User: The target is UPF0738 protein NG54_10850 from Heyndrickxia ginsengihumi: MRTKIMLNQSEVLENSLELYCDQPIAFSQLRPAGRMLVDSDECSFVYLTEDDKEYTYLYLPTEIWHDLQQALKHHKNVVAVSKNERLELLDFHEEMDYLISNIEGNSNYGEEFVAKVEAIFLAKTNE

The starting minibinder is: SIERLYLIVILTLLARKIAARLEGRSASGSVRVEGEENLVIRWTAEPAEKGRYRIVFTVENDGETQVVTRFVLARPQ

Co-folded model of the target and the binder:
Amino acid sequence: MRTKIMLNQSEVLENSLELYCDQPIAFSQLRPAGRMLVDSDECSFVYLTEDDKEYTYLYLPTEIWHDLQQALKHHKNVVAVSKNERLELLDFHEEMDYLISNIEGNSNYGEEFVAKVEAIFLAKTNE
Amino acid sequence: SIERLYLIVILTLLARKIAARLEGRSASGSVRVEGEENLVIRWTAEPAEKGRYRIVFTVENDGETQVVTRFVLARPQ
């Protein structure tokens, strides 16, 4: 059985984006894997973390996507936080850029999911 | 049998690895997963539109077979 952690709350700070979970998490026991993927059924990005045995999946659901877009736009360091434990999400910007590019116009992800990603992360800057 | 999320992770990471190595060529292969004795993943990959590879996975697990297709960008670094 694999552990899923919902990072459903966030806060945009001057130099970082902090991501939070409703439950206490021992982030000091996890290592960032530097890889992300998509769970389109949950309409979520997923960041992989690991220990010596298995992956732990950090879900980034639509509730925080506006803050994710701000962090990408302003190059903020993205950090998962629980109590006093912090986990920097290594390679987050590179991985998100790859995923957004791979999702754009890619009907294999489903039209509704693709439209949501394009609307938030690829919105026109025609102003 | 293998959890679906874990299979998705395996196939996603494998697809990116394949796409990064083929340099525009078509190829095929197979892989087994440590700890999953009855799991065999066979794959074929060919170039597709917009810089993507079309990768078809045939996943055999305990006599059951499923086919999964992915379109992934070749990300060099």
């Amino acid at each position: 059985m694999r552990t899923k952690i919902m990072l459903n709350q966030s806060e945009v700070l001057e130099n970082s984006l902090e991501l939070y979970c409703d439950q206490p998490i021992a982030f000091s026991q996890l290592r960032p894997a530097g890889r992300m993927l998509v769970d389109s059924d949950e309409c979520s990005f997923v960041y992989l973390t690991e220990d010596d045995k298995e992956y732990t999946y950090l879900y980034l659901p639509t509730e925080i996507w506006h803050d994710l877009q701000q962090a990408l736009k302003h190059h903020k360091n993205v950090v998962a936080v629980s109590k006093n434990e912090r986990l920097e999400l290594l390679d987050f910007h590179e991985e998100m850029d790859y995923l957004i590019s791979n999702i754009e116009g890619n009907s294999n992800y489903g039209e509704e999911f693709v439209a949501k990603v394009e609307a938030i992360f690829l919105a026109k800057t025609n102003e | 049998s293998i959890e679906r999320l874990y299979l998705i992770v395996i196939l996603t990471l494998l697809a990116r690895k394949i796409a990064a190595r083929l340099e525009g060529r078509s190829a095929s292969g197979s892989v087994r997963v440590e700890g999953e004795e009855n799991l065999v993943i066979r794959w074929t990959a060919e170039p597709a539109e917009k810089g993507r590879y079309r990768i078809v996975f045939t996943v055999e697990n305990d006599g059951e077979t499923q086919v999964v297709t992915r379109f992934v960008l070749a990300r060099p670094q």

How does it sit?

Reply: All structures and binding effects here are computed, not measured. The binder's first helix lies against target strands, with L5, Y6 and V9 covering a patch that includes target L37, L48, Y55 and Y57. Binder R16 forms a salt bridge with target E95, while R52, F71 and L73 hydrogen-bond around target N102.

User: What does Y6R do in the binder?

Reply: Predicted binding is essentially unchanged. The tyrosine rests against target R2 and Y55, whereas arginine only grazes Y57, so the ring seems dispensable. The start remains the running best.

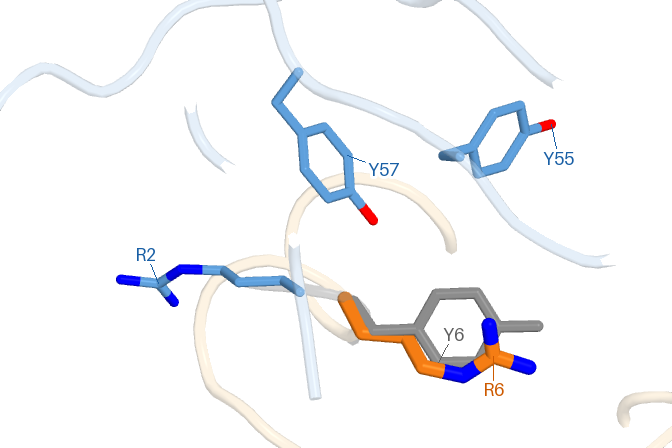
Y6R beside target R2, Y55 and Y57, with the old side chain gray, the new one orange and target residues blue. Each close-up shows one of several predicted models, with close polar atoms joined by dashes; the text goes by what most predictions agree on, which may be fewer bonds.

User: And I8L+E37P+F71Y?

Reply: This variant is predicted to bind better and becomes the running best. L8 meets target L37 and D39, where isoleucine has no lasting contact, and Y71 adds a backbone hydrogen bond to target N108. Binder position 37 stays off the interface. Both gains could help, but no change can be credited alone.

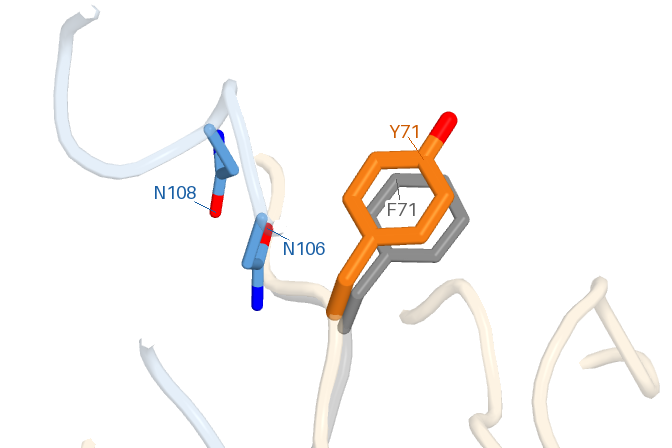
F71Y with target N106 and N108.

User: What about R16H on that design?

Reply: The modelled interaction gets weaker. Histidine hydrogen-bonds to target Y98 but gives up arginine's salt bridge to E95 and its bond to the M36 backbone. Arginine's reach and charge probably matter, despite the like charge of target R35 nearby.

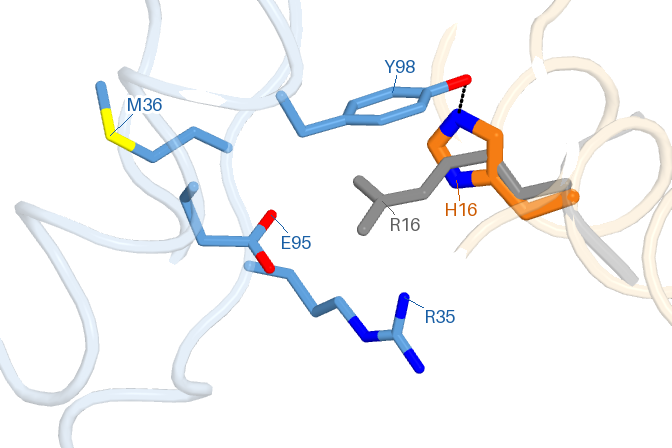
R16H with target R35, M36, E95 and Y98.

User: How does R16N+Y71N fare?

Reply: The calculation disfavors it. N16 bonds only to target Y98, and N71 loses the backbone bond to target N102 while keeping those to N106 and N108. Either loss could contribute.

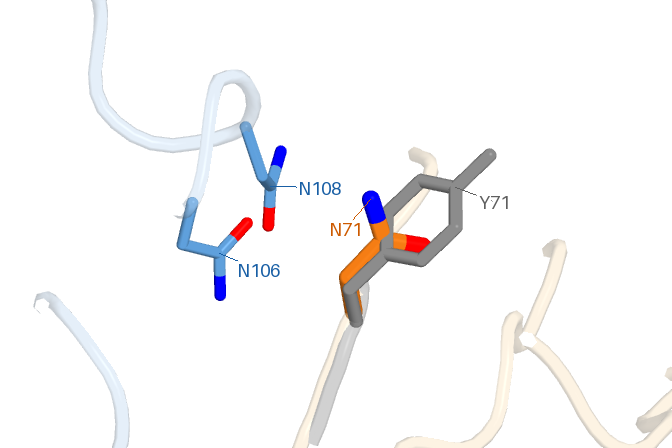
Y71N with target N106 and N108.

User: Does P76R make a difference?

Reply: Hardly any is predicted. Proline has no persistent target contact, and arginine merely brushes target E94 without a steady salt bridge. The change is not kept.

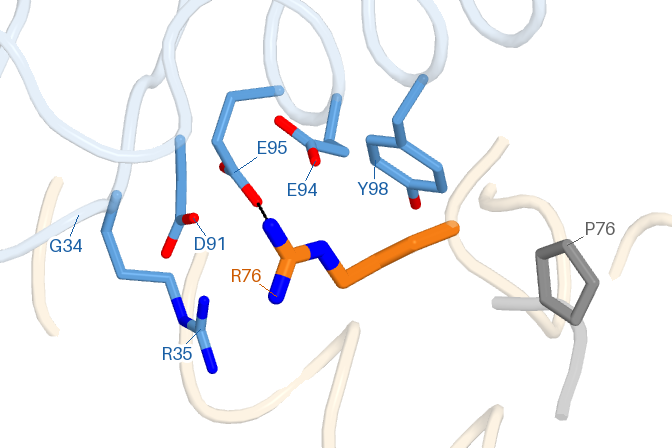
P76R, with the old binder overlaid on the new pose, near target R35, E94, E95 and Y98.

User: What happens with R16A+K50Y?

Reply: The pair is predicted to diminish binding. Alanine loses the contacts with target M36, E95 and Y98, while binder position 50 has little contact either way. Losing R16 is the likelier cause, given R16H.

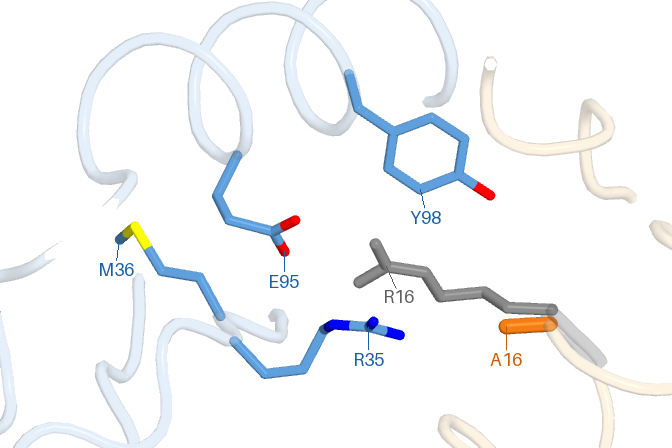
R16A with target R35, M36, E95 and Y98.

User: And L5I?

Reply: It is predicted to boost binding and joins the running best. Both side chains lie against target K4 and Y57; isoleucine drops the Y59 contact, and binder Y6 regains one with target Y55. Its branching may fit better, though the contacts give no clear explanation.

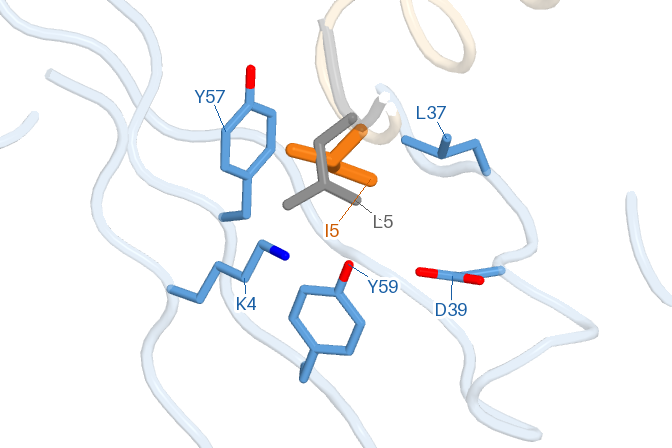
L5I with target K4, Y57 and Y59.

User: What about R4A+R70K+L73H?

Reply: That combination is computed to be unfavorable. Alanine removes the salt bridges that binder R4 now makes to target D39 and D41. K70 stays marginal, like the arginine before it, and H73 adds a hydrogen bond to target S101 and packing against Y98. The lost charge pairing is a plausible cause, though it is not isolated.

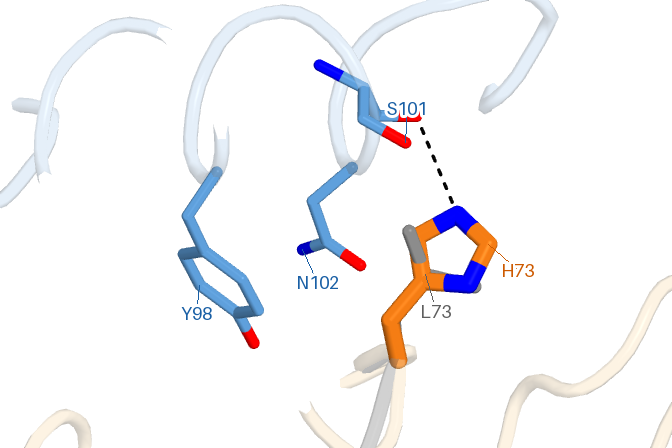
L73H with target Y98, S101 and N102.

User: How about L8Y+K50L?

Reply: This variant is predicted to bind far worse. Leucine at position 8 nestles against target L37 and D39, but tyrosine only skims L37, V38 and D41, perhaps because its ring fits poorly. Binder position 50 loses just a faint contact with target G105, though it may share the blame.

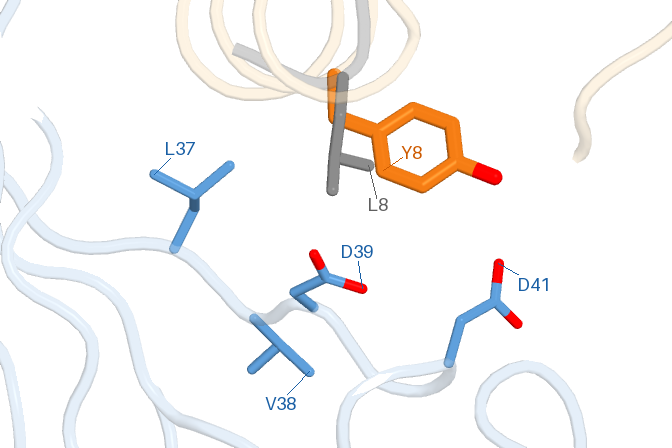
L8Y with target L37, V38, D39 and D41.

User: What does V9L do?

Reply: The modelled interaction stays about the same. Leucine touches target L37, L48, Y55 and Y57 just as valine does, so the extra carbon seems to add little. Valine stays in the running best.

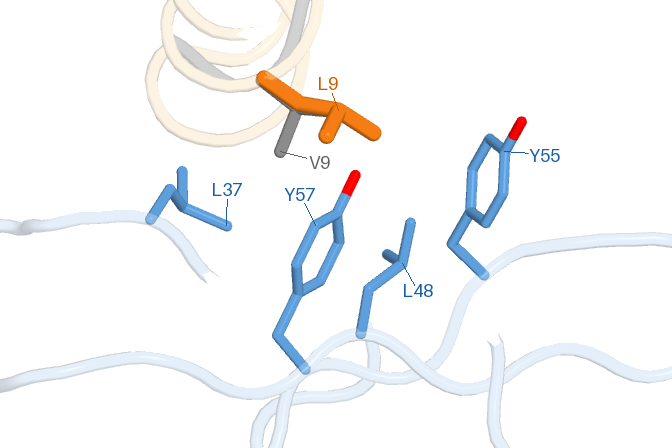
V9L with target L37, L48, Y55 and Y57.

User: And I5L+Y6D+R70L?

Reply: The calculation strongly disfavors it. D6 gains a salt bridge to target R2 and a hydrogen bond to Y57, but loses tyrosine's packing on Y55. L70 remains peripheral, while neighboring binder T69 loses its backbone bond to target N108. Undoing L5I probably accounts for part of the drop, and the new polar contacts do not rescue the variant.

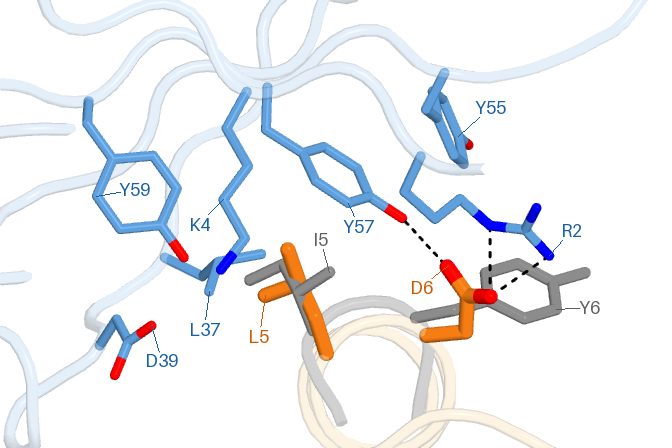
I5L and Y6D with target R2, K4, Y55, Y57 and Y59.

User: What about V9E+A74P?

Reply: The modelled interaction gets stronger, making this the running best. Glutamate gives up valine's contacts with target L37 and L48 but still lies along Y55 and Y57, and now hydrogen-bonds to Y57. Binder E3 also settles against target M1 and R2. Position 74 has no steady contact before or after, though proline could stiffen its loop, so either change may be responsible.

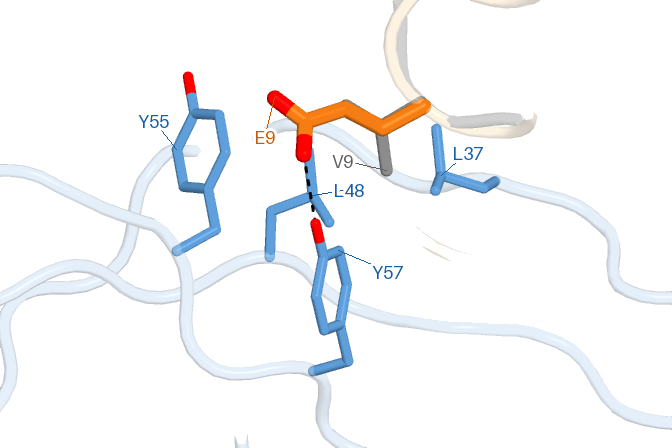
V9E with target L37, L48, Y55 and Y57.

User: How does E3K+L73S fare?

Reply: It is predicted to diminish binding sharply. K3 loses the contacts with target M1 and R2, possibly through repulsion from that arginine, and binder I5 loses several contacts too. S73 keeps the backbone bonds to target Y98 and N102 but trades packing on S101 and N102 for a hydrogen bond to N102. Both ends of the interface change, so the cause is unresolved.

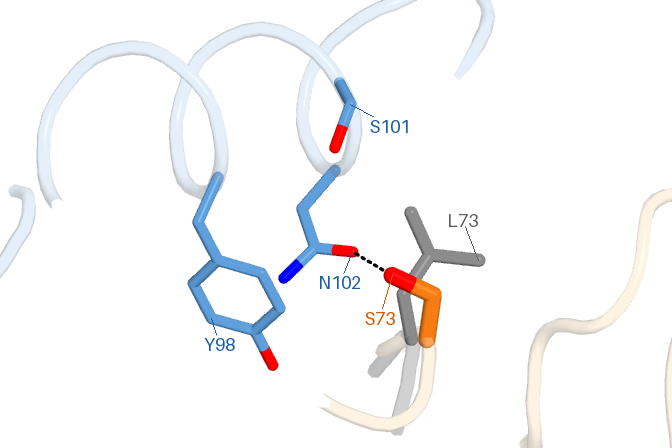
L73S with target Y98, S101 and N102.

User: And L73I?

Reply: It is computed to be roughly neutral, and leucine stays. Isoleucine retains those backbone bonds and the packing on target N102, suggesting that the lost S101 contact matters little.

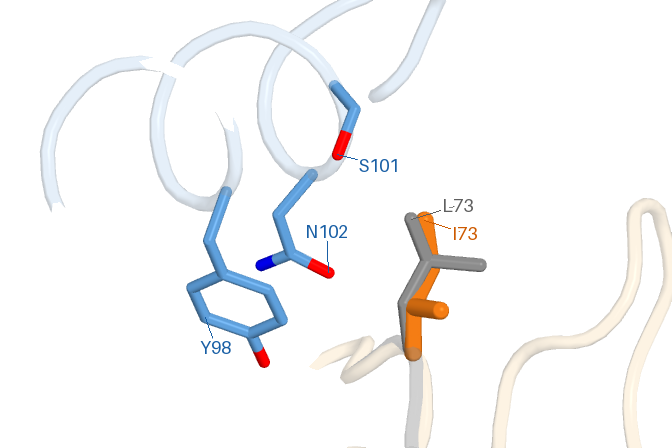
L73I with target Y98, S101 and N102.

User: What happens with E3S+R16G+R75Q?

Reply: The variant is predicted to bind worse. S3 scarcely reaches target R2, and G16 abandons target M36 and Y98. Q75 keeps its contact with Y98 but replaces the salt bridge to target E95 with hydrogen bonds to E95 and R35. Any of these could contribute, and glycine may also loosen the helix.

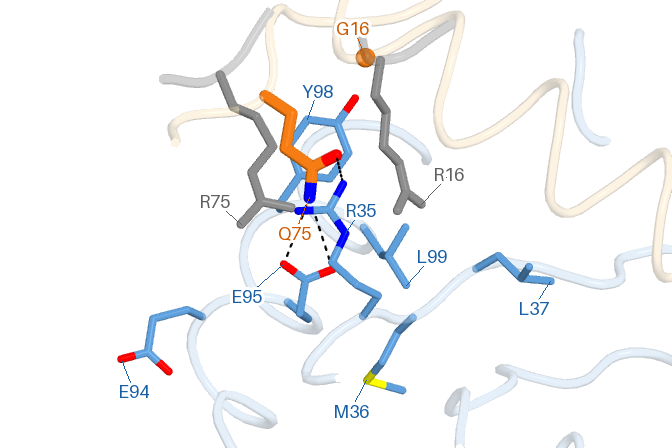
R75Q and R16G with target R35, M36, E95 and Y98.

User: What about I5V+E9I?

Reply: The pair is computed to be unfavorable. I5 by now touches target R2, K4, Y57 and Y59, whereas the smaller valine reaches only Y57. I9 recovers target L37 and L48 but loses Y55 and the hydrogen bond to Y57. The two effects cannot be separated.

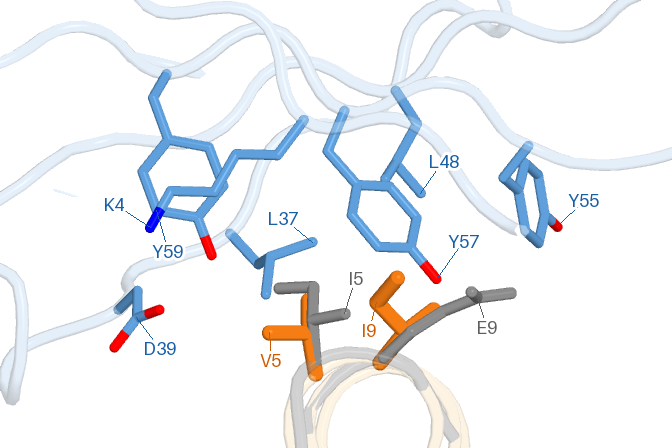
I5V and E9I with target K4, L37, L48, Y55, Y57 and Y59.

User: Which design is best overall?

Reply: The one carrying L5I+I8L+V9E+E37P+F71Y+A74P, which has a confidently modelled interface and is predicted to bind far better than the start: SIERIYLLEILTLLARKIAARLEGRSASGSVRVEGEPNLVIRWTAEPAEKGRYRIVFTVENDGETQVVTRYVLPRPQ

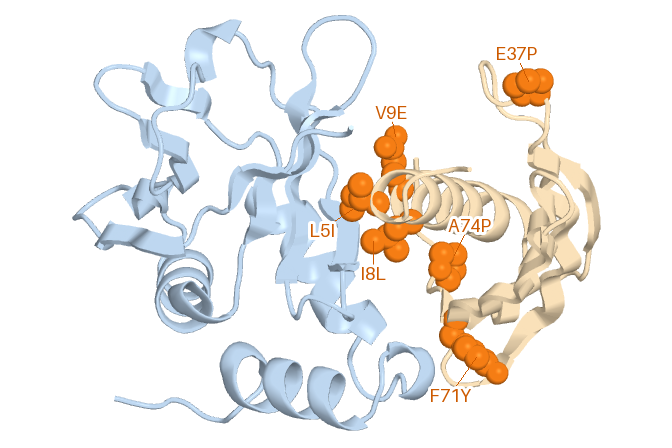
The whole final complex, with the target pale blue, the binder pale orange and side chains that differ from the start as orange spheres.

User: So what does this target want from a binder?

Reply: Along the binder's helix, the predictions favor isoleucine at 5 against target K4 and Y57, and arginine at 16 reaching target M36 and Y98. Single changes support both. Combined changes suggest leucine at 8 beside target D39, glutamate at 9 bonding to Y57, and complementary charges: E3 near target R2, R4 at D39 and D41, and R75 at E95.

At the other end, binder T69, Y71 and L73 make backbone bonds to target Y98, N102, N106 and N108, while binder R52 bonds to the target backbone nearby. Leucine or isoleucine serves at 73.

The predictions argue against shortening R16 and, less certainly, against lysine at 3, alanine at 4, tyrosine at 8 or serine at 73. An extra hydrogen bond or salt bridge is no guarantee of better predicted binding when other contacts are lost.